# Substitutions in a minibinder against phosphinothricin acetyltransferase

Target, a bacterial phosphinothricin acetyltransferase: MPYAHRLATRDDLPAIVDIYNAAIPAKASTCDLEPVDVSAREAWFAESHPDRRPVWVGHEPGSPRTVTGYLSFDPFLNGRPGYDVTADLAIYLHPDHRGRGQGHHLLDEAIAHAPRLGVRTLAASIFAANEASIRLFRSHGFQQWGLLPGVADLEGVVHDLVFVGRSVGDAAP

Starting binder, 69 residues: MEYLSAHIEEFSPAFRAAFRALYRLAYNPDSPDAADYKAEIKRLMAQMSEAEREYFRRLLRWQGIELDD

Predicted complex (target, then binder):
């Protein structure tokens, strides 16, 4: 089943929050342990930029208001200007829309689009236990660039963080 | 499916406490404490608004958790 995407607007924040909160339990997909609300995500969304660091929502064709996932181009590390050529990707899929090709669609489109954002490098941080996400990124040319052992404690369970990355555009091999 | 967070401005203390119990239960569903976490969730859900209970029921469904098995 094909998926599409569009730029997120503020009206998409409830969908983004619902998708994010669904990802917190049971999987080491985020460092957050508490549910977020719409007000907490407003500041995060206000820092996005359609031309530099967009947030995208996924949807099925013909249903652009039924959000099925999202992808964000985040600042790398602390977002200092020297890192502006690198974007950190986050992908979250609605639970009923996982394993159906949406992650591949969003990631393909992000790789193709990144050079228009002034981005030469895409990176992502993925907990080692999140094998599905690691497989997704590896299948799109991301390679492991690092392993940070034991850097997160999620309710008494210690997690390793994997850094993956790839070049995009003319910088890609 | 409706985006339930559109109806919840801030999550209540009862919701947040139930969410933490859900996290522990979903992470280790075979825990000897599983029944205690389920009982705690049921007790806390009675303190939630109807909007919050509906939202929490969706979270339980997505984690495959039945409170009354």
């Amino acid at each position: 089943m094909p998926y599409a995407h569009r730029l997120a607007t503020r009206d998409d924040l409830p969908a983004i929050v619902d998708i994010y909160n669904a990802a917190i339990p049971a999987k080491a997909s985020t460092c957050d342990l508490e549910p977020v609300d719409v007000s907490a995500r407003e500041a995060w969304f206000a820092e996005s930029h359609p031309d530099r660091r967009p947030v995208w929502v996924g949807h099925e064709p013909g249903s652009p208001r039924t959000v099925t996932g999202y992808l964000s181009f985040d600042p790398f590390l602390n977002g200092r200007p020297g890192y502006d050529v690198t974007a950190d990707l986050a992908i979250y899929l609605h639970p009923d829309h996982r394993g159906r090709g949406q992650g591949h669609h969003l990631l393909d489109e992000a790789i193709a689009h990144a050079p228009r954002l002034g981005v030469r490098t895409l990176a992502a941080s993925i907990f080692a236990a999140n094998e599905a996400s690691i497989r997704l990124f590896r299948s799109h040319g991301f390679q492991q660039w690092g392993l940070l052992p034991g850097v997160a404690d999620l309710e008494g369970v210690v997690h390793d963080l994997v850094f993956v990355g790839r070049s995009v555009g003319d910088a890609a091999p | 499916m409706e985006y339930l967070s559109a109806h919840i401005e801030e999550f209540s203390p009862a919701f947040r406490a139930a969410f933490r119990a859900l996290y522990r239960l979903a992470y280790n569903p075979d825990s000897p404490d599983a029944a205690d976490y389920k009982a705690e969730i049921k007790r806390l859900m009675a303190q939630m608004s109807e909007a919050e209970r509906e939202y929490f029921r969706r979270l339980l469904r997505w984690q495959g958790i039945e409170l009354d098995d």

The site centres on the target's Pro14 to Pro25, flanked by Leu33 to Asp37, His94 to Asp96, and Glu155. The binder covers it with its N-terminal loop and its first and third helices. All structures and binding outcomes here are computed, not measured. Each design modifies the reference, the best binder so far, and is compared with it.

## Y3P

The binder's loop residue Tyr3 rests on target Pro14, Ala15, Asp18 and Val67, and hydrogen-bonds to the Val67 backbone. Proline has a roughly neutral predicted influence on binding and is not adopted. It touches only Pro14 and Ala15, suggesting that the other contacts are dispensable.

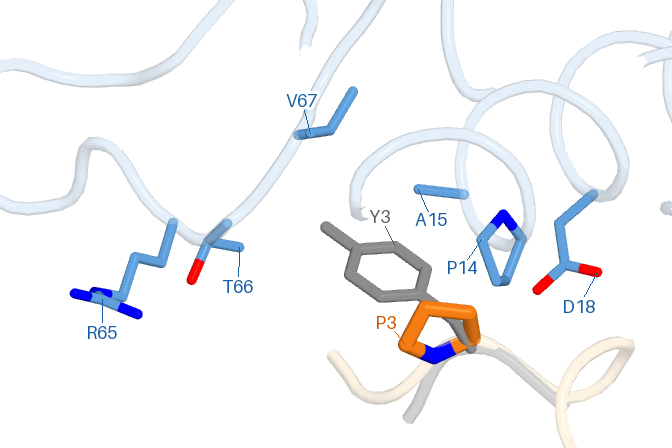
Y3P, with the old side chain gray, the new one orange, and target residues including Pro14, Ala15 and Val67 blue. The close-ups each come from a single predicted structure, whose polar contacts are dashed; only those that persist from model to model count as bonds in the text.

## Y23Q

Tyr23, in the binder's first helix, lies against target Ile24, Pro25, Leu33 and Glu155. In the prediction, glutamine appears neutral, so the reference stands. It retains Pro25 and Leu33 and hydrogen-bonds to the Leu33 backbone, which may offset the lost ring.

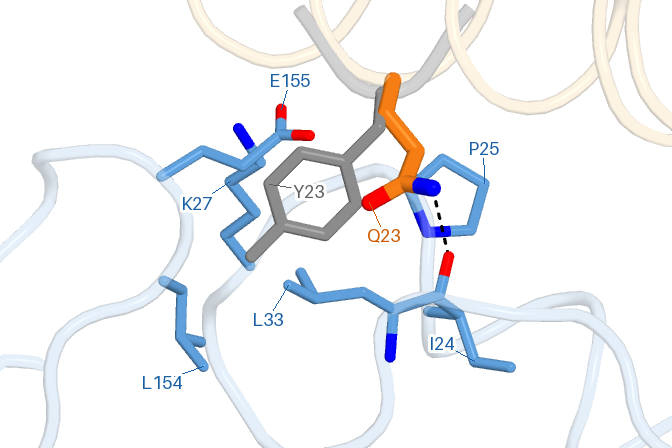
Y23Q beside target Ile24, Pro25 and Leu33.

## Y3R+Y55L+R61N

Alongside Tyr3, two residues of the binder's third helix change: Tyr55, which hydrogen-bonds to target Asp18 and Asn21, and Arg61, which grazes target Asp96. This design is predicted to bind more weakly than the reference and is dropped. No reliable pose emerges; losing the Tyr55 hydroxyl is one possible cause.

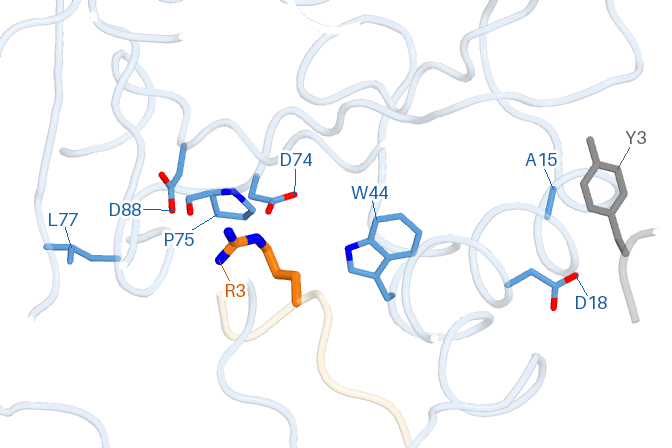
Y3R laid onto the reference pose, near target Ala15 and Asp18.

## L4K+Y23K+A26F

The binder's Leu4 backbone bonds to target Asp18, while its Tyr23 covers target Pro25 and Leu33 and its Ala26 just reaches Pro25. The predicted outcome of replacing all three is a large decline, and none is kept. The binder cannot be placed confidently, though crowding by phenylalanine or burial of a lysine charge could contribute.

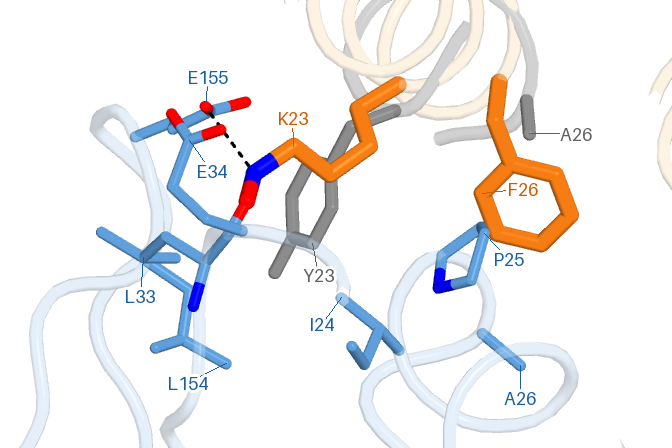
Y23K+A26F around target Pro25, Leu33 and Glu155.

## Y27Q

Tyr27, in the binder's first helix, leans on target Val157. Glutamine is predicted to favor binding, and this design becomes the reference. Gln27 hydrogen-bonds to the target's Pro25 backbone, while binder Ala26 settles against Pro25 and binder Gln63 bonds to the target's Ala22 backbone. A closer fit to this central stretch plausibly outweighs the lost Val157 contact.

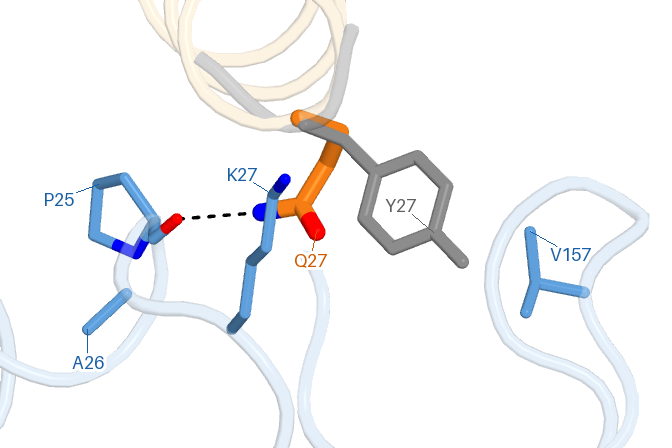
Y27Q with target Pro25, Lys27 and Val157.

## Q63F

Gln63, in the binder's third helix, touches target Pro25 besides bonding to Ala22. In the model, phenylalanine appears to compromise binding severely, so glutamine stays. There is no dependable pose, but a bulky ring unable to donate that hydrogen bond may fit poorly here.

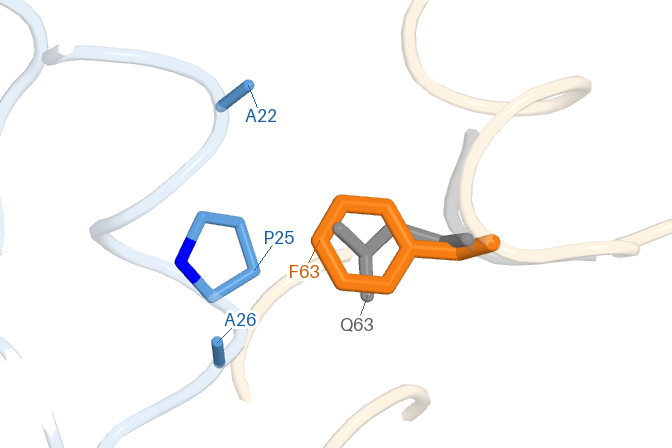
Q63F near target Ala22, Pro25 and Ala26.

## F11Y+A21L+W62Y

The binder's loop residue Phe11 lies along target Pro35, Val36 and Asp37. Its third-helix Trp62 covers target Ala22, His94 and Pro95, and its Ala21 has no steady contact. This design is predicted to bind more strongly and becomes the reference. Both tyrosines preserve the packing and add hydrogen bonds: Tyr11 to target Asn21 and the Val36 backbone, Tyr62 to His94. Leu21 still makes no lasting contact. The hydroxyls may explain the gain, but no substitution is isolated.

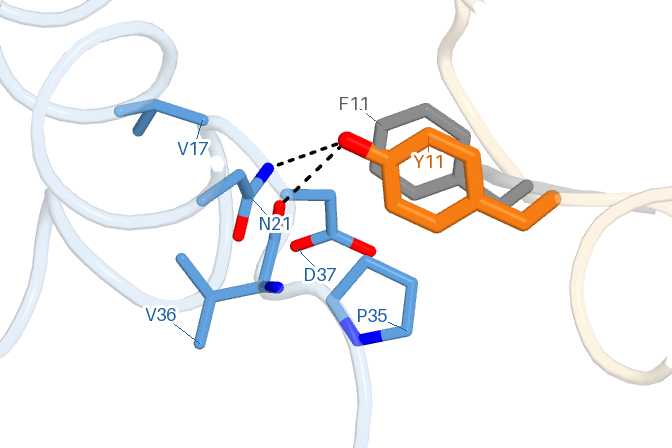
F11Y among target Asn21, Pro35, Val36 and Asp37.

## Y23S

Binder Tyr23 still spans target Ile24, Pro25, Leu33 and Glu155. With serine, the computed outcome is a steep decline, and tyrosine is retained. Ser23 reaches only Pro25, and the binder's N-terminal loop loses backbone bonds to target Asp18. Since glutamine was tolerated, serine is probably too short to bridge to Leu33.

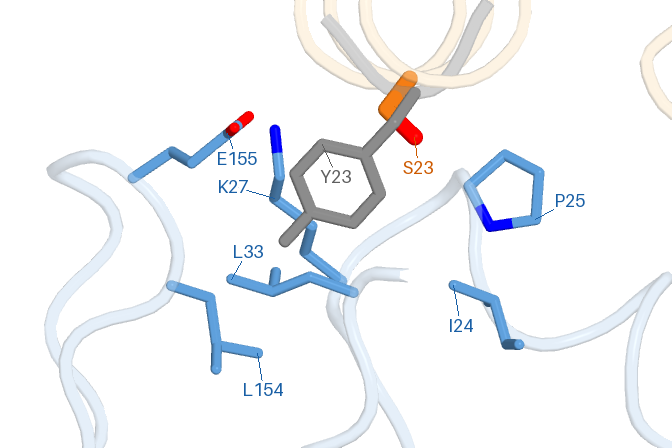
Y23S with target Ile24, Pro25, Leu33 and Glu155.

## Y3P+S5A+Y23S

Two earlier substitutions join one at binder Ser5, which touches target Val17 and hydrogen-bonds to Asp18 and the Pro14 backbone. The combination is predicted to disfavor binding and is set aside. Ala5 makes only glancing contact, and binder Arg20 loses its salt bridge to target Glu155. Ser23 now bonds to the target's Pro25 backbone but again misses Leu33, a likely contributor.

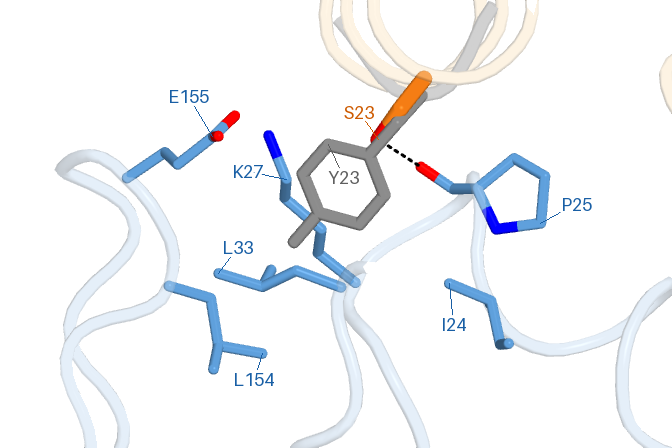
Y23S in the combined design, near target Pro25 and Leu33.

## R16A+F19K+R20Y

In the binder's first helix, Arg16 brushes target Glu34, Phe19 sits on target Ile24, Pro25 and Pro35, and Arg20 forms salt bridges with target Glu34 and Glu155. As modelled, the substitutions appear to damage binding badly and are discarded. No trustworthy pose results. Placing a charge on a nonpolar patch while removing salt bridges could account for this.

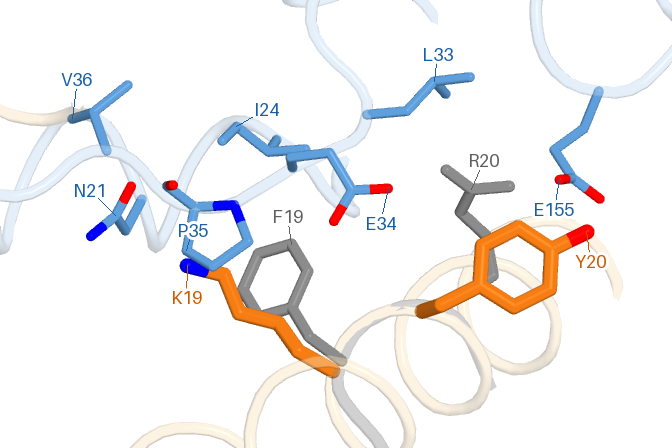
F19K+R20Y laid onto the reference pose, with target Ile24, Glu34, Pro35 and Glu155.

## F19Y+Y23V+Q27L

Binder Phe19 and Tyr23 both press on target Pro25, whose backbone bonds to binder Gln27. This design is expected to bind far more weakly, leaving the reference unchanged. Tyr19 bonds to the target's Asn21 backbone but leaves Ile24 and Pro25. Val23 touches only Pro25, and Leu27 trades the hydrogen bond for nonpolar contacts with target Pro25, Leu154 and Val157. The new contacts apparently cannot replace those lost.

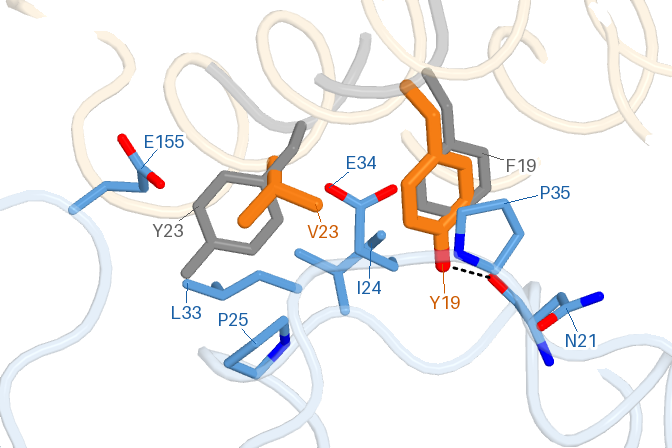
F19Y+Y23V beside target Asn21, Ile24, Pro25 and Leu33.

## Y11P+Y62W+Q63N

Each original binder residue makes hydrogen bonds: Tyr11 to target Asn21 and Val36, Tyr62 to target His94, and Gln63 to target Ala22. The predicted result is a decline, and the design is not kept. Pro11 loses those bonds and the shorter Asn63 scarcely reaches the target. These losses may outweigh Trp62's new bond to target Asp96.

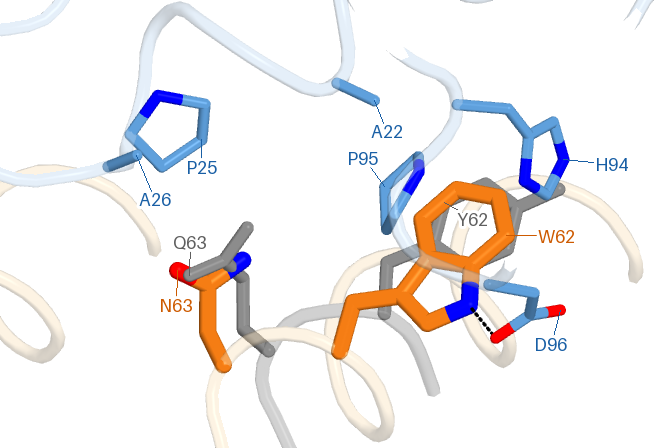
Y62W+Q63N with target Ala22, Pro25, His94 and Asp96.

## R58Q

Arg58, in the binder's third helix, has no persistent target contact. Glutamine is predicted to disfavor binding strongly, so arginine remains. The variant has no reliable pose, and the contacts do not explain the loss.

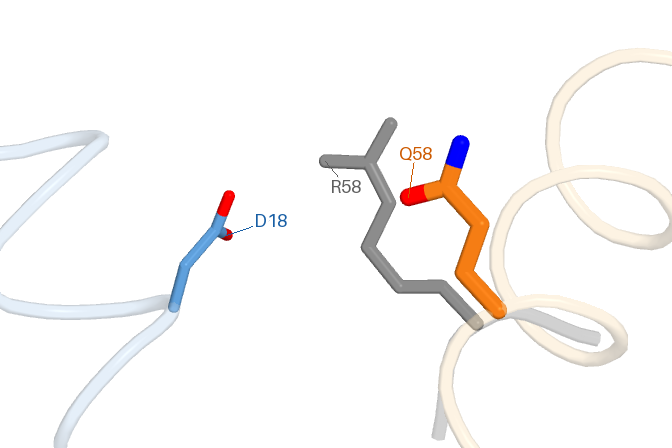
R58Q laid onto the reference pose, with target Asp18.

## M1Q+S5A+Y62W

Binder Met1 has no steady contact, Ser5 bonds to target Pro14 and Asp18, and Tyr62 bonds to target His94. In the prediction, these substitutions appear to boost binding, and all enter the reference. Gln1 skims target Thr66. Ala5 nestles against target Pro14 and Val17, keeping its backbone bond to Asp18. Trp62 bonds to target Asp96, while binder Tyr55 and Leu59 gain contact with target Ala22. Better seating of the third helix may help, although S5A and Y62W each also occur in a design predicted to be weaker.

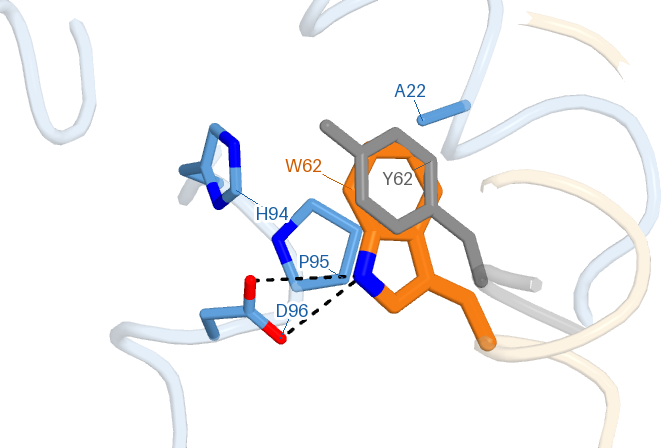
Y62W against target Ala22, His94, Pro95 and Asp96.

## Y11F+Q27Y+Q63R

Binder Tyr11 bonds to target Asn21 and Val36, while binder Gln27 and Gln63 both meet target Pro25. This design is predicted to bind much more weakly and is dropped. Its pose is uncertain. Undoing the hydrogen bonds at positions 11 and 27 and adding a long, charged residue at 63 could all matter.

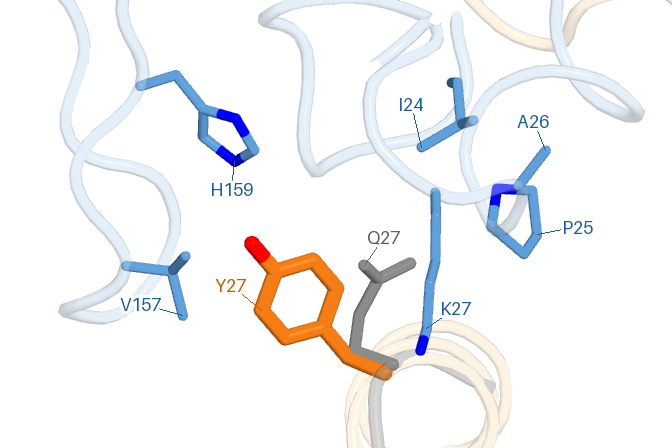
Q27Y laid onto the reference pose, near target Pro25, Lys27 and Val157.

## R20E+Y55F+L59F

Binder Arg20 pairs with target Glu34 and Glu155, Tyr55 bonds to the target's Asp18 and Ala22 backbones, and Leu59 touches that alanine. The modelled outcome is a large decline, and the reference holds. No convincing pose is found. Repulsion between glutamates is a plausible cause, as are the missing hydroxyl and the added bulk.

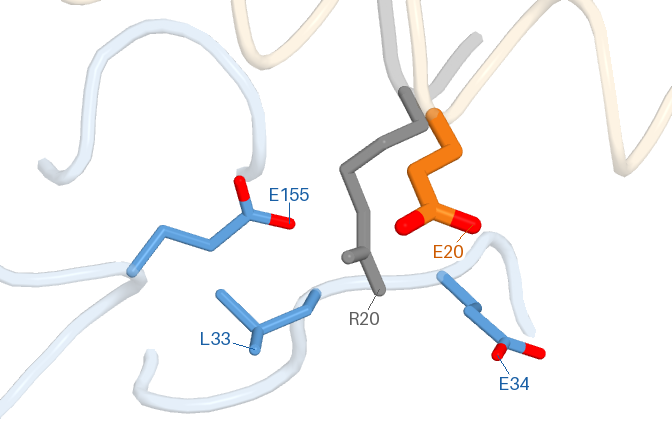
R20E with target Leu33, Glu34 and Glu155.

## The resulting design

The best design carries M1Q+S5A+F11Y+A21L+Y27Q, with Trp62 restored. It has a confidently modelled interface and is predicted to bind far better than the starting binder.

Final sequence: QEYLAAHIEEYSPAFRAAFRLLYRLAQNPDSPDAADYKAEIKRLMAQMSEAEREYFRRLLRWQGIELDD

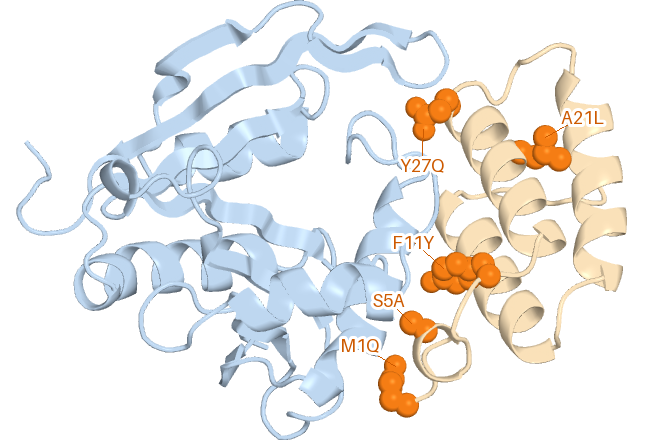
The whole final complex, with the target pale blue, the binder pale orange, and side chains that differ from the start as orange spheres.

## What this target wants

The predictions favor nonpolar cover over the target's Ile24, Pro25, Leu33 and Pro35, edged with hydrogen bonds to its backbone. On the binder, this means phenylalanine at 19, a long uncharged residue such as tyrosine or glutamine at 23, and glutamine at 27, the only improvement shown by a single substitution.

Combined substitutions less directly support tyrosines at binder positions 11 and 55, a hydrogen-bonding aromatic at 62, and arginine at 20 facing target Glu34 and Glu155. The binder's N-terminal loop holds target Asp18 through its backbone and accepts proline at 3 or, in some contexts, alanine at 5.

The predictions argue against serine at binder position 23, phenylalanine in place of Gln63, and glutamine in place of Arg58, despite that arginine's lack of steady contacts. A charge at 19 and an acid at 20 also look unfavorable, though neither is tested alone.